User: The target is a nuclear transport factor 2 family protein from Alphaproteobacteria.

Target sequence: MKLAALALAALLALPGAVQAQQLLESYTAYLSAHDHYNSRGVRLTAYWQVIRQDRANFHRFGTGDPQDEWDRFFGSMQNRAVMEQMILNGTVEPGVASYIVNNEVMVQVDVYGYGNQISYVNVTAY

Starting nanobody, numbered sequentially along the chain: QVQLVESGGGLVQAGGSLRLSCAASRRGGSISSMAWFRQAPGKEREFVAKIVLILGITTYGDSVKGRFTISRDNAEYLVYLQMDSLKPEDTAVYYCAARVYRERLPPGEQYKYWGQGTQVTVSS

Backbone model:
């Protein structure tokens, strides 16, 4: 095992240890009308639900929008399941959060963490 | 690369108004949002206002909400900060900042491009 890998494991095990955060992935997505409903047709009312639904539509259901980019994390159902907390750990402005729920919009999603461990997600509208 | 030039700063009496402008160069690609920050002596830099240029979504810092208005002219990549009901506590250097479409920012950074700042001084 490389020394760098051992040092990472030791840092993750120590109380109060801080992992150096890195930009792990950045993708853009078009949050279209169908991303605003779950697979049972129920209207989503929180912005992180819309963002999660976009990734489920793209990765799981094959119904992503032409503008949607691939990402390396959210093909995993386990990573989609924690997406709410990761988005809440990061930043989105309140006006942007409301806009995402109520409108079709392009977003950039920036995933931060260490290695393959997601710590938080920032969302920017444009 | 984006270059930002602020203007409109100066000295004003409390209760007065100023309008700041920020012009962005078109050489830096497609700018997605622009913001104003301020820094008073001995204080940390404070968020003032932000606008998402295409969508027109605006956000304000709590200390300026209701008194300051950010607006845009997308044809010129110009952003304005209208500052009304100015208080001595608004005295600071005001900085314009910009984020470019698809900008990949390291942790802790929200804007990559910054102007040199313009001084606003509010006297009592």
């Amino acid at each position: 095992m490389k020394l760098a890998a051992l040092a990472l494991a030791a840092l993750l095990a120590l109380p109060g240890a801080v992992q150096a955060q890195q930009l792990l992935e950045s993708y853009t997505a078009y949050l279209s009308a169908h991303d605003h409903y779950n697979s049972r047709g129920v209207r989503l009312t929180a912005y992180w639900q819309v963002i999660r639904q976009d990734r489920a539509n793209f990765h799981r259901f094959g119904t992503g929008d032409p503008q949607d980019e691939w990402d390396r994390f959210f093909g995993s159902m386990q990573n989609r399941a924690v997406m709410e907390q990761m988005i809440l750990n990061g930043t989105v402005e309140p006006g942007v959060a409301s806009y995402i729920v109520n409108n079709e919009v392009m977003v950039q999603v920036d995933v931060y963490g260490y290695g393959n461990q997601i710590s938080y997600v920032n969302v920017t509208a444009y | 690369q984006v270059q930002l030039v602020e203007s409109g700063g100066g000295l004003v009496q409390a209760g007065g108004s100023l309008r700041l402008s920020c012009a962005a160069s078109r050489r830096g690609g497609s700018i997605s949002s622009m913001a104003w920050f301020r820094q008073a002596p001995g204080k940390e830099r404070e968020f003032v206002a932000k606008i998402v240029l295409i969508l027109g979504i605006t956000t304000y810092g709590d200390s300026v909400k209701g008194r300051f208005t950010i607006s845009r002219d997308n044809a010129e990549y110009l952003v304005y900060l209208q500052m009304d009901s100015l208080k001595p506590e608004d005295t600071a250097v005001y900085y314009c900042a910009a984020r470019v479409y698809r900008e990949r920012l390291p942790p802790g950074e929200q804007y990559k491009y910054w102007g040199q700042g313009t001084q606003v001084t509010v006297s009592s």

Every structure and binding outcome discussed here is computed, not measured.

How does the binder change Glu103Phe affect binding?

Reply: It is predicted to erode binding severely. In the starting design, our baseline, Glu103 of CDR3 makes a backbone hydrogen bond with target Gln108. With phenylalanine there, no reliable binding arrangement emerges. A backbone bond does not require glutamate, so that contact alone does not explain the loss.

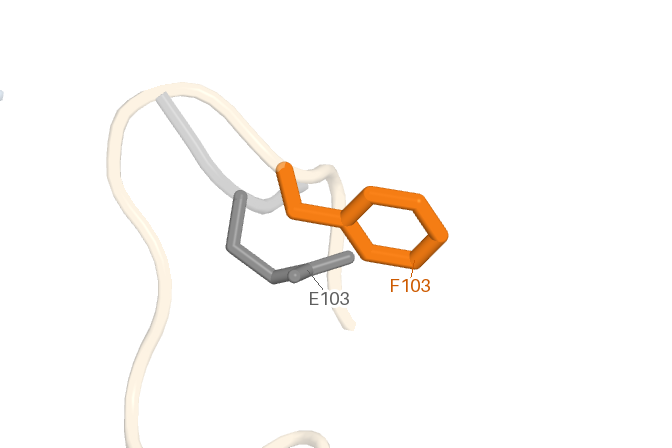
Glu103Phe is shown with the old side chain gray and the new one orange; target residues, blue in other close-ups, are too distant to appear. The close-ups each come from a single predicted structure, whose polar contacts are dashed; the text counts only contacts that most of the models share.

User: What's the binding verdict on Arg99Ile?

Reply: Unfavorable: much weaker predicted binding. Arg99 in CDR3 forms a salt bridge with target Asp110 and rests against target Thr124. Isoleucine has neither the charge nor the reach for that bridge, which may be why the variant cannot be placed reliably on the target.

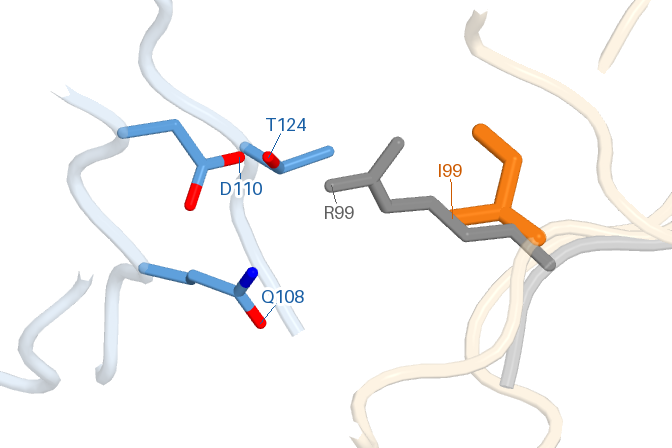
Arg99Ile is overlaid on the baseline pose beside target Gln108, Asp110 and Thr124.

User: Predict the effect of Leu53Phe + Leu55Asn + Arg102Gly on complex formation.

Reply: Complex formation is predicted to be strongly disfavored. In the baseline's CDR2, Leu53 has no consistent partner, while Leu55 lies against target Tyr99 and Tyr126. Arg102 in CDR3 touches target Thr28, pairs with target Glu69 and makes a backbone hydrogen bond with target Gln108. The variant has no dependable pose, and the damage cannot be assigned to any one change.

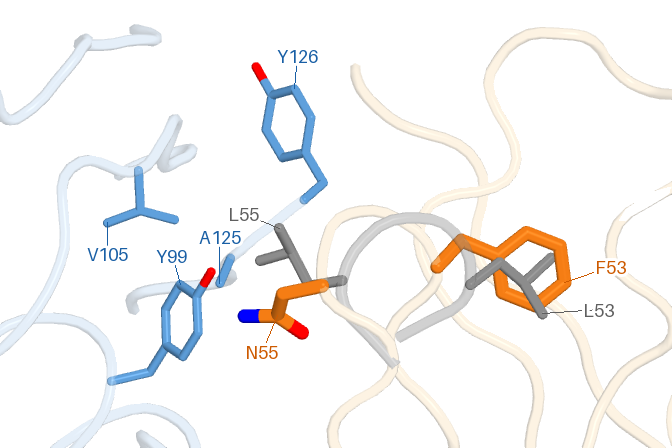
Leu55Asn and Leu53Phe are overlaid on the baseline pose near target Tyr99, Val105, Ala125 and Tyr126.

User: What does Leu55Ile + Thr59Arg + Pro107Leu do to affinity?

Reply: It sharply reduces predicted affinity. In the baseline, Leu55 meets the target's Tyr99 and Tyr126, Thr59 of CDR2 touches target Glu93, and Pro107 of CDR3 nestles against target Gln21, Gln22 and Tyr112. Arginine could in principle pair with that glutamate, yet no convincing complex appears. Losing proline's rigidity is one possible cause among several.

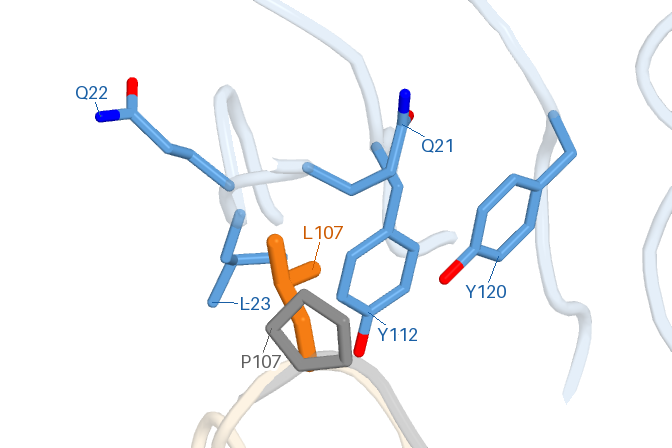
Pro107Leu is overlaid on the baseline pose among target Gln21, Gln22, Leu23, Tyr112 and Tyr120.

User: Identify the impact of Arg99Gln on binding strength.

Reply: Predicted binding strength decreases, though less than with isoleucine. Glutamine can still form hydrogen bonds, but it cannot replace the salt bridge to target Asp110, and the binder's placement becomes uncertain. Polarity without positive charge seems insufficient here.

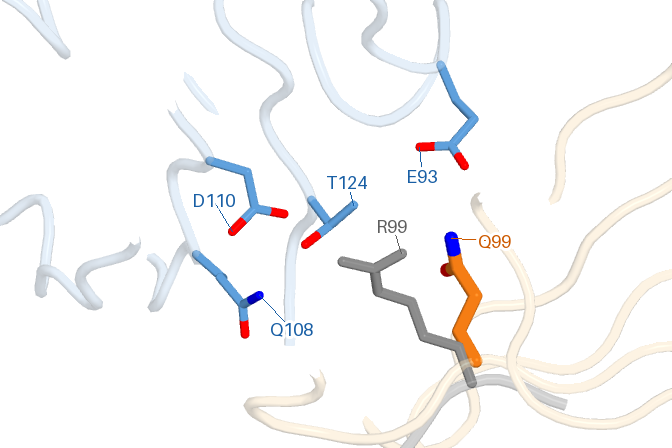
Arg99Gln is shown with target Glu93, Gln108, Asp110 and Thr124.

User: True or false: Leu55Asn + Arg102Asp + Glu103Arg would impair recognition of the target.

Reply: True, recognition is predicted to be badly impaired. The binder gives up the leucine lying against target Tyr99 and Tyr126 and reverses two CDR3 charges beside target Gln108. Its new Asp102 might repel target Glu69, the arginine's former partner. With combined changes and no trustworthy pose, that remains an inference.

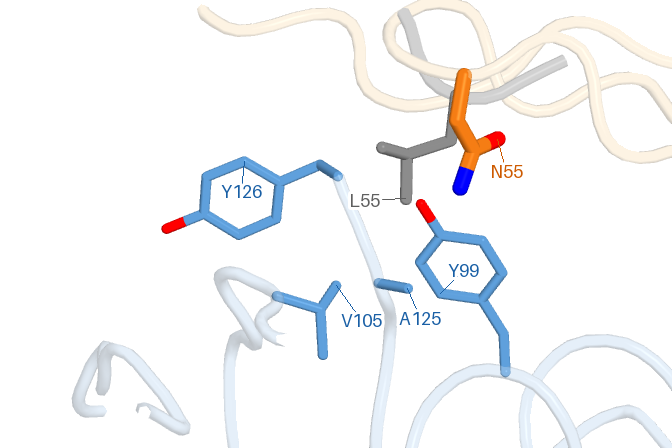
Leu55Asn is overlaid on the baseline pose near target Tyr99, Val105, Ala125 and Tyr126.

User: Briefly, how does Arg99Glu + Arg102Ser + Pro107Ala change binding?

Reply: It is expected to erode binding greatly, so the starting design remains the baseline. The arginines that pair with target Asp110 and Glu69 both disappear, and an acid now occupies the position facing that aspartate. Alanine also offers less surface than proline to target Gln21, Gln22 and Tyr112. Any of these could explain why no clear binding mode emerges.

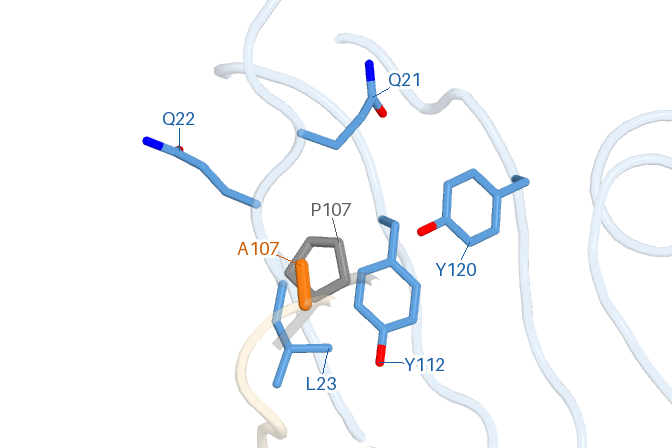
Pro107Ala is overlaid on the baseline pose among target Gln21, Gln22, Leu23, Tyr112 and Tyr120.

User: What's the verdict on Ile54Leu + Leu105Tyr?

Reply: Favorable: much stronger predicted binding, and this variant becomes the baseline. Ile54 in CDR2 has no lasting contact, whereas Leu54 reaches target Tyr126, perhaps because its branching suits the ring better. In CDR3, Tyr105 keeps leucine's backbone hydrogen bond with target Tyr112, while binder Tyr101 loses its hydrogen bond to target Tyr126. The new nonpolar contact may help, but neither change can be credited separately.

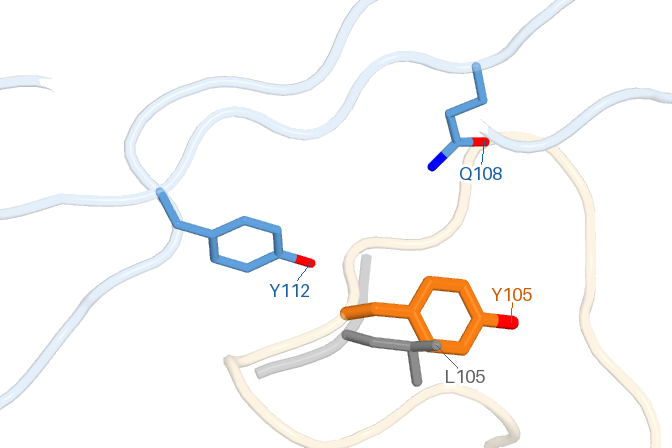
Leu105Tyr is shown with target Gln108 and Tyr112.

User: How should Val52Phe + Leu55Asn + Tyr101Val affect complex formation?

Reply: It is predicted to be heavily disfavored. In the baseline, Val52 of CDR2 grazes target Val96, Ala125 and Tyr126, and Leu55 leans on target Tyr99. Tyr101 of CDR3 lies against target Thr28, Met106 and Tyr126. The variant finds no well-defined position. Crowding by phenylalanine or lost nonpolar contact could contribute, but this combination does not separate them.

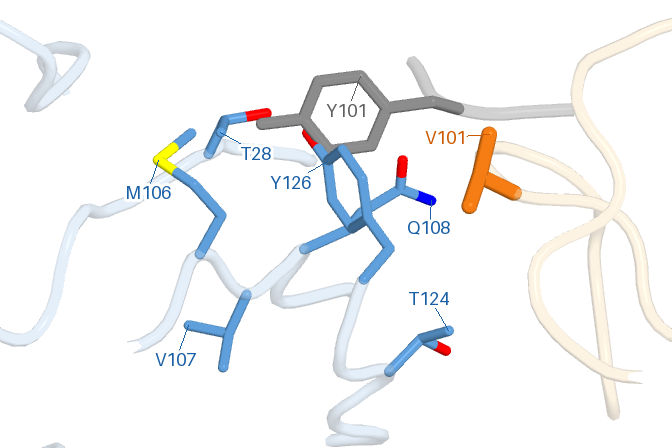
Tyr101Val is shown with target Thr28, Met106, Val107, Gln108, Thr124 and Tyr126.

User: What does Tyr101Val alone do to affinity?

Reply: It raises predicted affinity and joins the baseline. Valine keeps the contact with target Tyr126 but gives up those with target Thr28 and Met106, while binder Arg102 gains a hydrogen bond to that threonine. A smaller side chain may let the loop settle better. This also points to Val52Phe, Leu55Asn or both as the trouble in the previous variant.

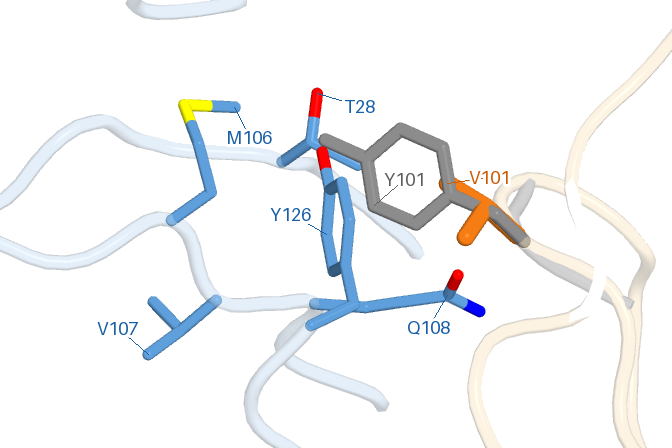
Tyr101Val is shown with target Thr28, Met106, Val107, Gln108 and Tyr126.

User: What is the impact of Leu54Ile + Tyr105Trp on binding strength?

Reply: Computed binding strength decreases steeply. Leu54, which touches target Tyr126, reverts to the isoleucine that lacks a stable contact in the starting design. Tryptophan could in principle keep Tyr105's backbone bond with target Tyr112, but its larger ring may fit poorly. No reliable complex is available to distinguish these explanations.

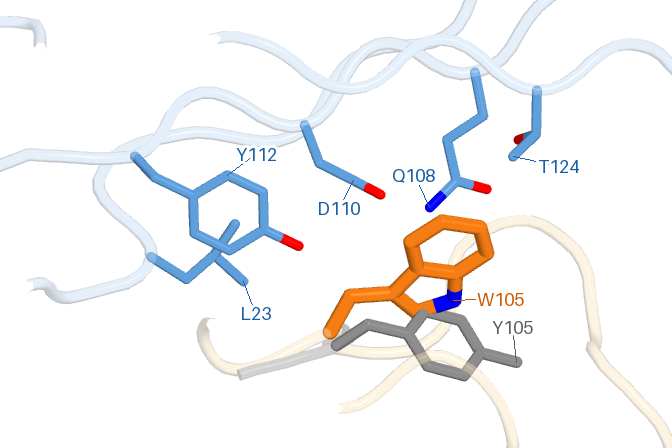
Tyr105Trp is overlaid on the baseline pose near target Leu23, Gln108, Asp110, Tyr112 and Thr124.

User: True or false: Leu55Asp + Tyr105Pro would impair recognition.

Reply: True, predicted recognition suffers greatly. Aspartate puts a charge where Leu55 meets the ring of target Tyr99. Proline restricts the backbone and lacks an amide hydrogen, so it could disrupt the backbone bond between Tyr105 and target Tyr112. Both are plausible reasons why the variant has no settled pose.

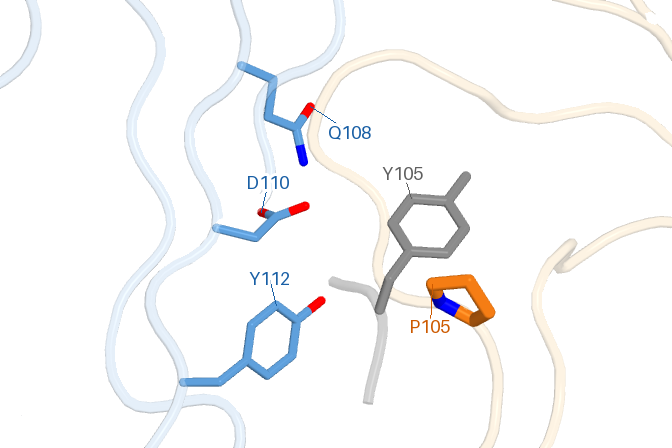
Tyr105Pro is overlaid on the baseline pose beside target Gln108, Asp110 and Tyr112.

User: In short, how does Ser32Ala + Ile57Thr + Arg102Pro change binding?

Reply: It boosts predicted binding, and all three changes enter the baseline. In CDR1, Ser32's contact with target Tyr126 gives way to alanine's glancing contacts with target Glu93, Thr124, Ala125 and Tyr126. In CDR2, Ile57 lies against target Gly95, Val96 and Tyr99, whereas Thr57 sits on target Pro94 and hydrogen bonds to its backbone. Pro102 only brushes target Thr28 and Gln108, giving up arginine's hydrogen bonds to them and its salt bridge to target Glu69.

The pose also shifts. Binder Ser30 now meets target Tyr126, and target Glu93 gains a hydrogen bond from binder Ser33 and a contact with binder Val52 while losing binder Thr59. Binder Arg99 no longer rests against target Thr124. The new hydrogen bonds and a stiffer CDR3 may outweigh the losses, though no single change is isolated.

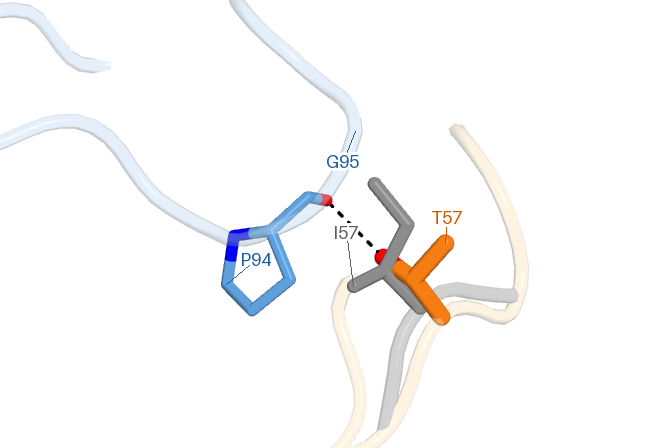
Ile57Thr is shown by target Pro94 and Gly95, with the old binder overlaid on the new pose.

User: What's the binding verdict on Thr57Ser?

Reply: Indifferent: no real change in predicted binding, so the baseline keeps threonine. Serine preserves both the contact with target Pro94 and the hydrogen bond to its backbone. This suggests that the shared hydroxyl does the useful work and threonine's methyl adds little.

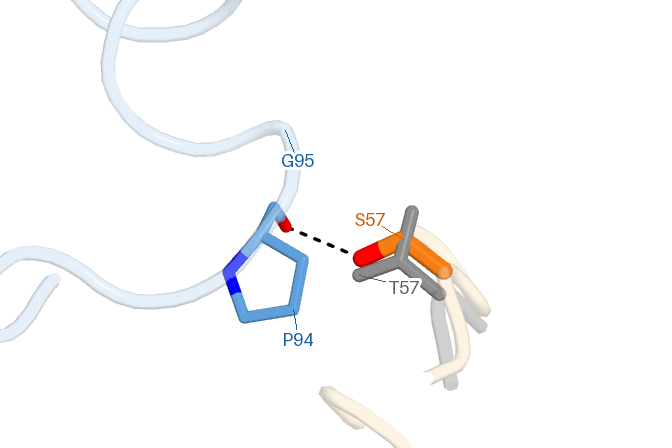
Thr57Ser is shown with target Pro94 and Gly95.

User: Predict the effect of Arg99Tyr on complex formation.

Reply: Complex formation is predicted to be strongly disfavored. In this baseline, Arg99 forms a salt bridge with target Asp110 and a hydrogen bond with target Thr124. Tyrosine is bulky and neutral, and no credible placement results. As with isoleucine and glutamine, losing the positive charge is a likely cause.

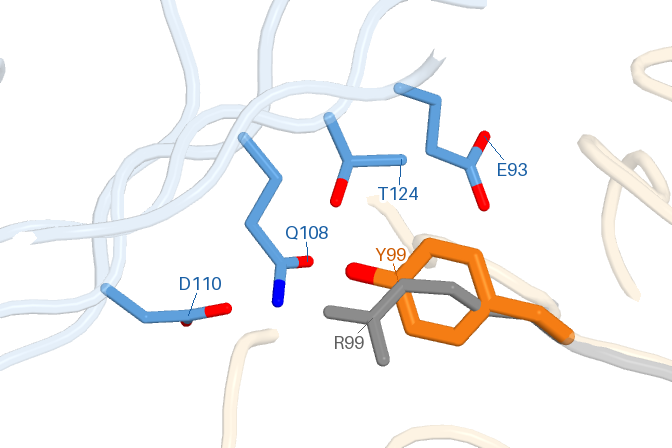
Arg99Tyr is overlaid on the baseline pose beside target Glu93, Gln108, Asp110 and Thr124.

User: What does Leu55Pro + Thr57Tyr + Pro102Gly do to affinity?

Reply: It greatly reduces expected affinity. The baseline's Leu55 covers target Gly95, Val96 and Tyr99, its Thr57 bonds to the backbone of target Pro94, and its Pro102 skims target Thr28 and Gln108. Proline could distort CDR2, tyrosine could crowd a site suited to a small hydroxyl side chain, and glycine could loosen CDR3. The variant's pose is too uncertain to tell which matters.

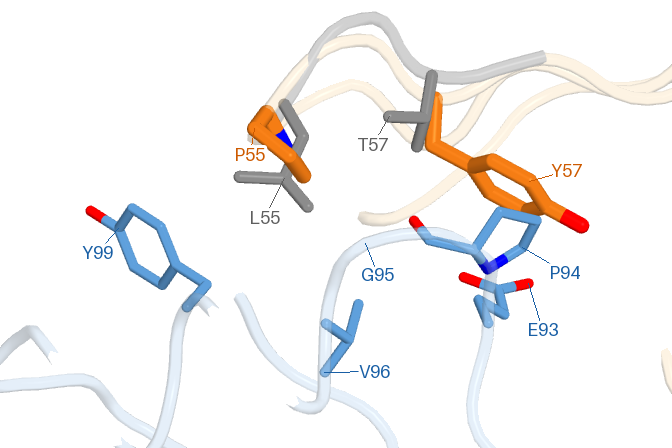
Thr57Tyr and Leu55Pro are overlaid on the baseline pose near target Glu93, Pro94, Gly95, Val96 and Tyr99.

User: Which design comes out best, and what does this target want from a binder?

Reply: The best carries Ser32Ala + Ile54Leu + Ile57Thr + Tyr101Val + Arg102Pro + Leu105Tyr. It is predicted to bind far better than the start, with a confidently modelled interface.

Final sequence: QVQLVESGGGLVQAGGSLRLSCAASRRGGSIASMAWFRQAPGKEREFVAKIVLLLGTTTYGDSVKGRFTISRDNAEYLVYLQMDSLKPEDTAVYYCAARVVPERYPPGEQYKYWGQGTQVTVSS

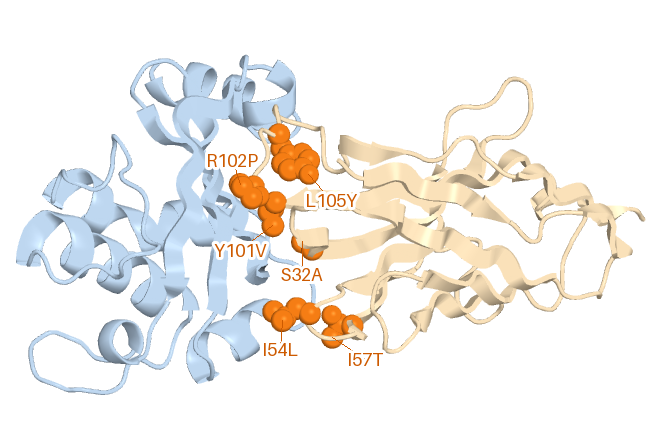
The final complex is shown with the target pale blue, the binder pale orange and side chains that differ from the start as orange spheres.

In CDR3, the predictions most clearly favor Arg99, whose long, positive side chain pairs with target Asp110. They prefer compact valine to tyronly at binder position 101, against target Gln108, Thr124 and Tyr126. Binder Glu103 and Tyr105 make backbone hydrogen bonds with the target's strand residues Gln108 and Tyr112. Binder Arg104 rests on target Leu23, and binder Pro107 on target Gln21, Gln22 and Tyr112.

In CDR2, the favored design uses nonpolar leucines at 54 and 55 to cover the target patch of Gly95, Val96, Tyr99 and Ala125, and a small hydroxyl side chain at 57 for the backbone of target Pro94. Target Glu93 takes a salt bridge from binder Lys50, a contact from binder Val52 and a hydrogen bond from Ser33 in CDR1.

The predictions argue against replacing binder Arg99 or putting phenylalanine at 103. Less certainly, because these changes come only in combinations, they discourage replacing binder Leu55 or Pro107, or putting tryptophan or proline at 105. The salt bridge to target Glu69 appears dispensable in the final pose.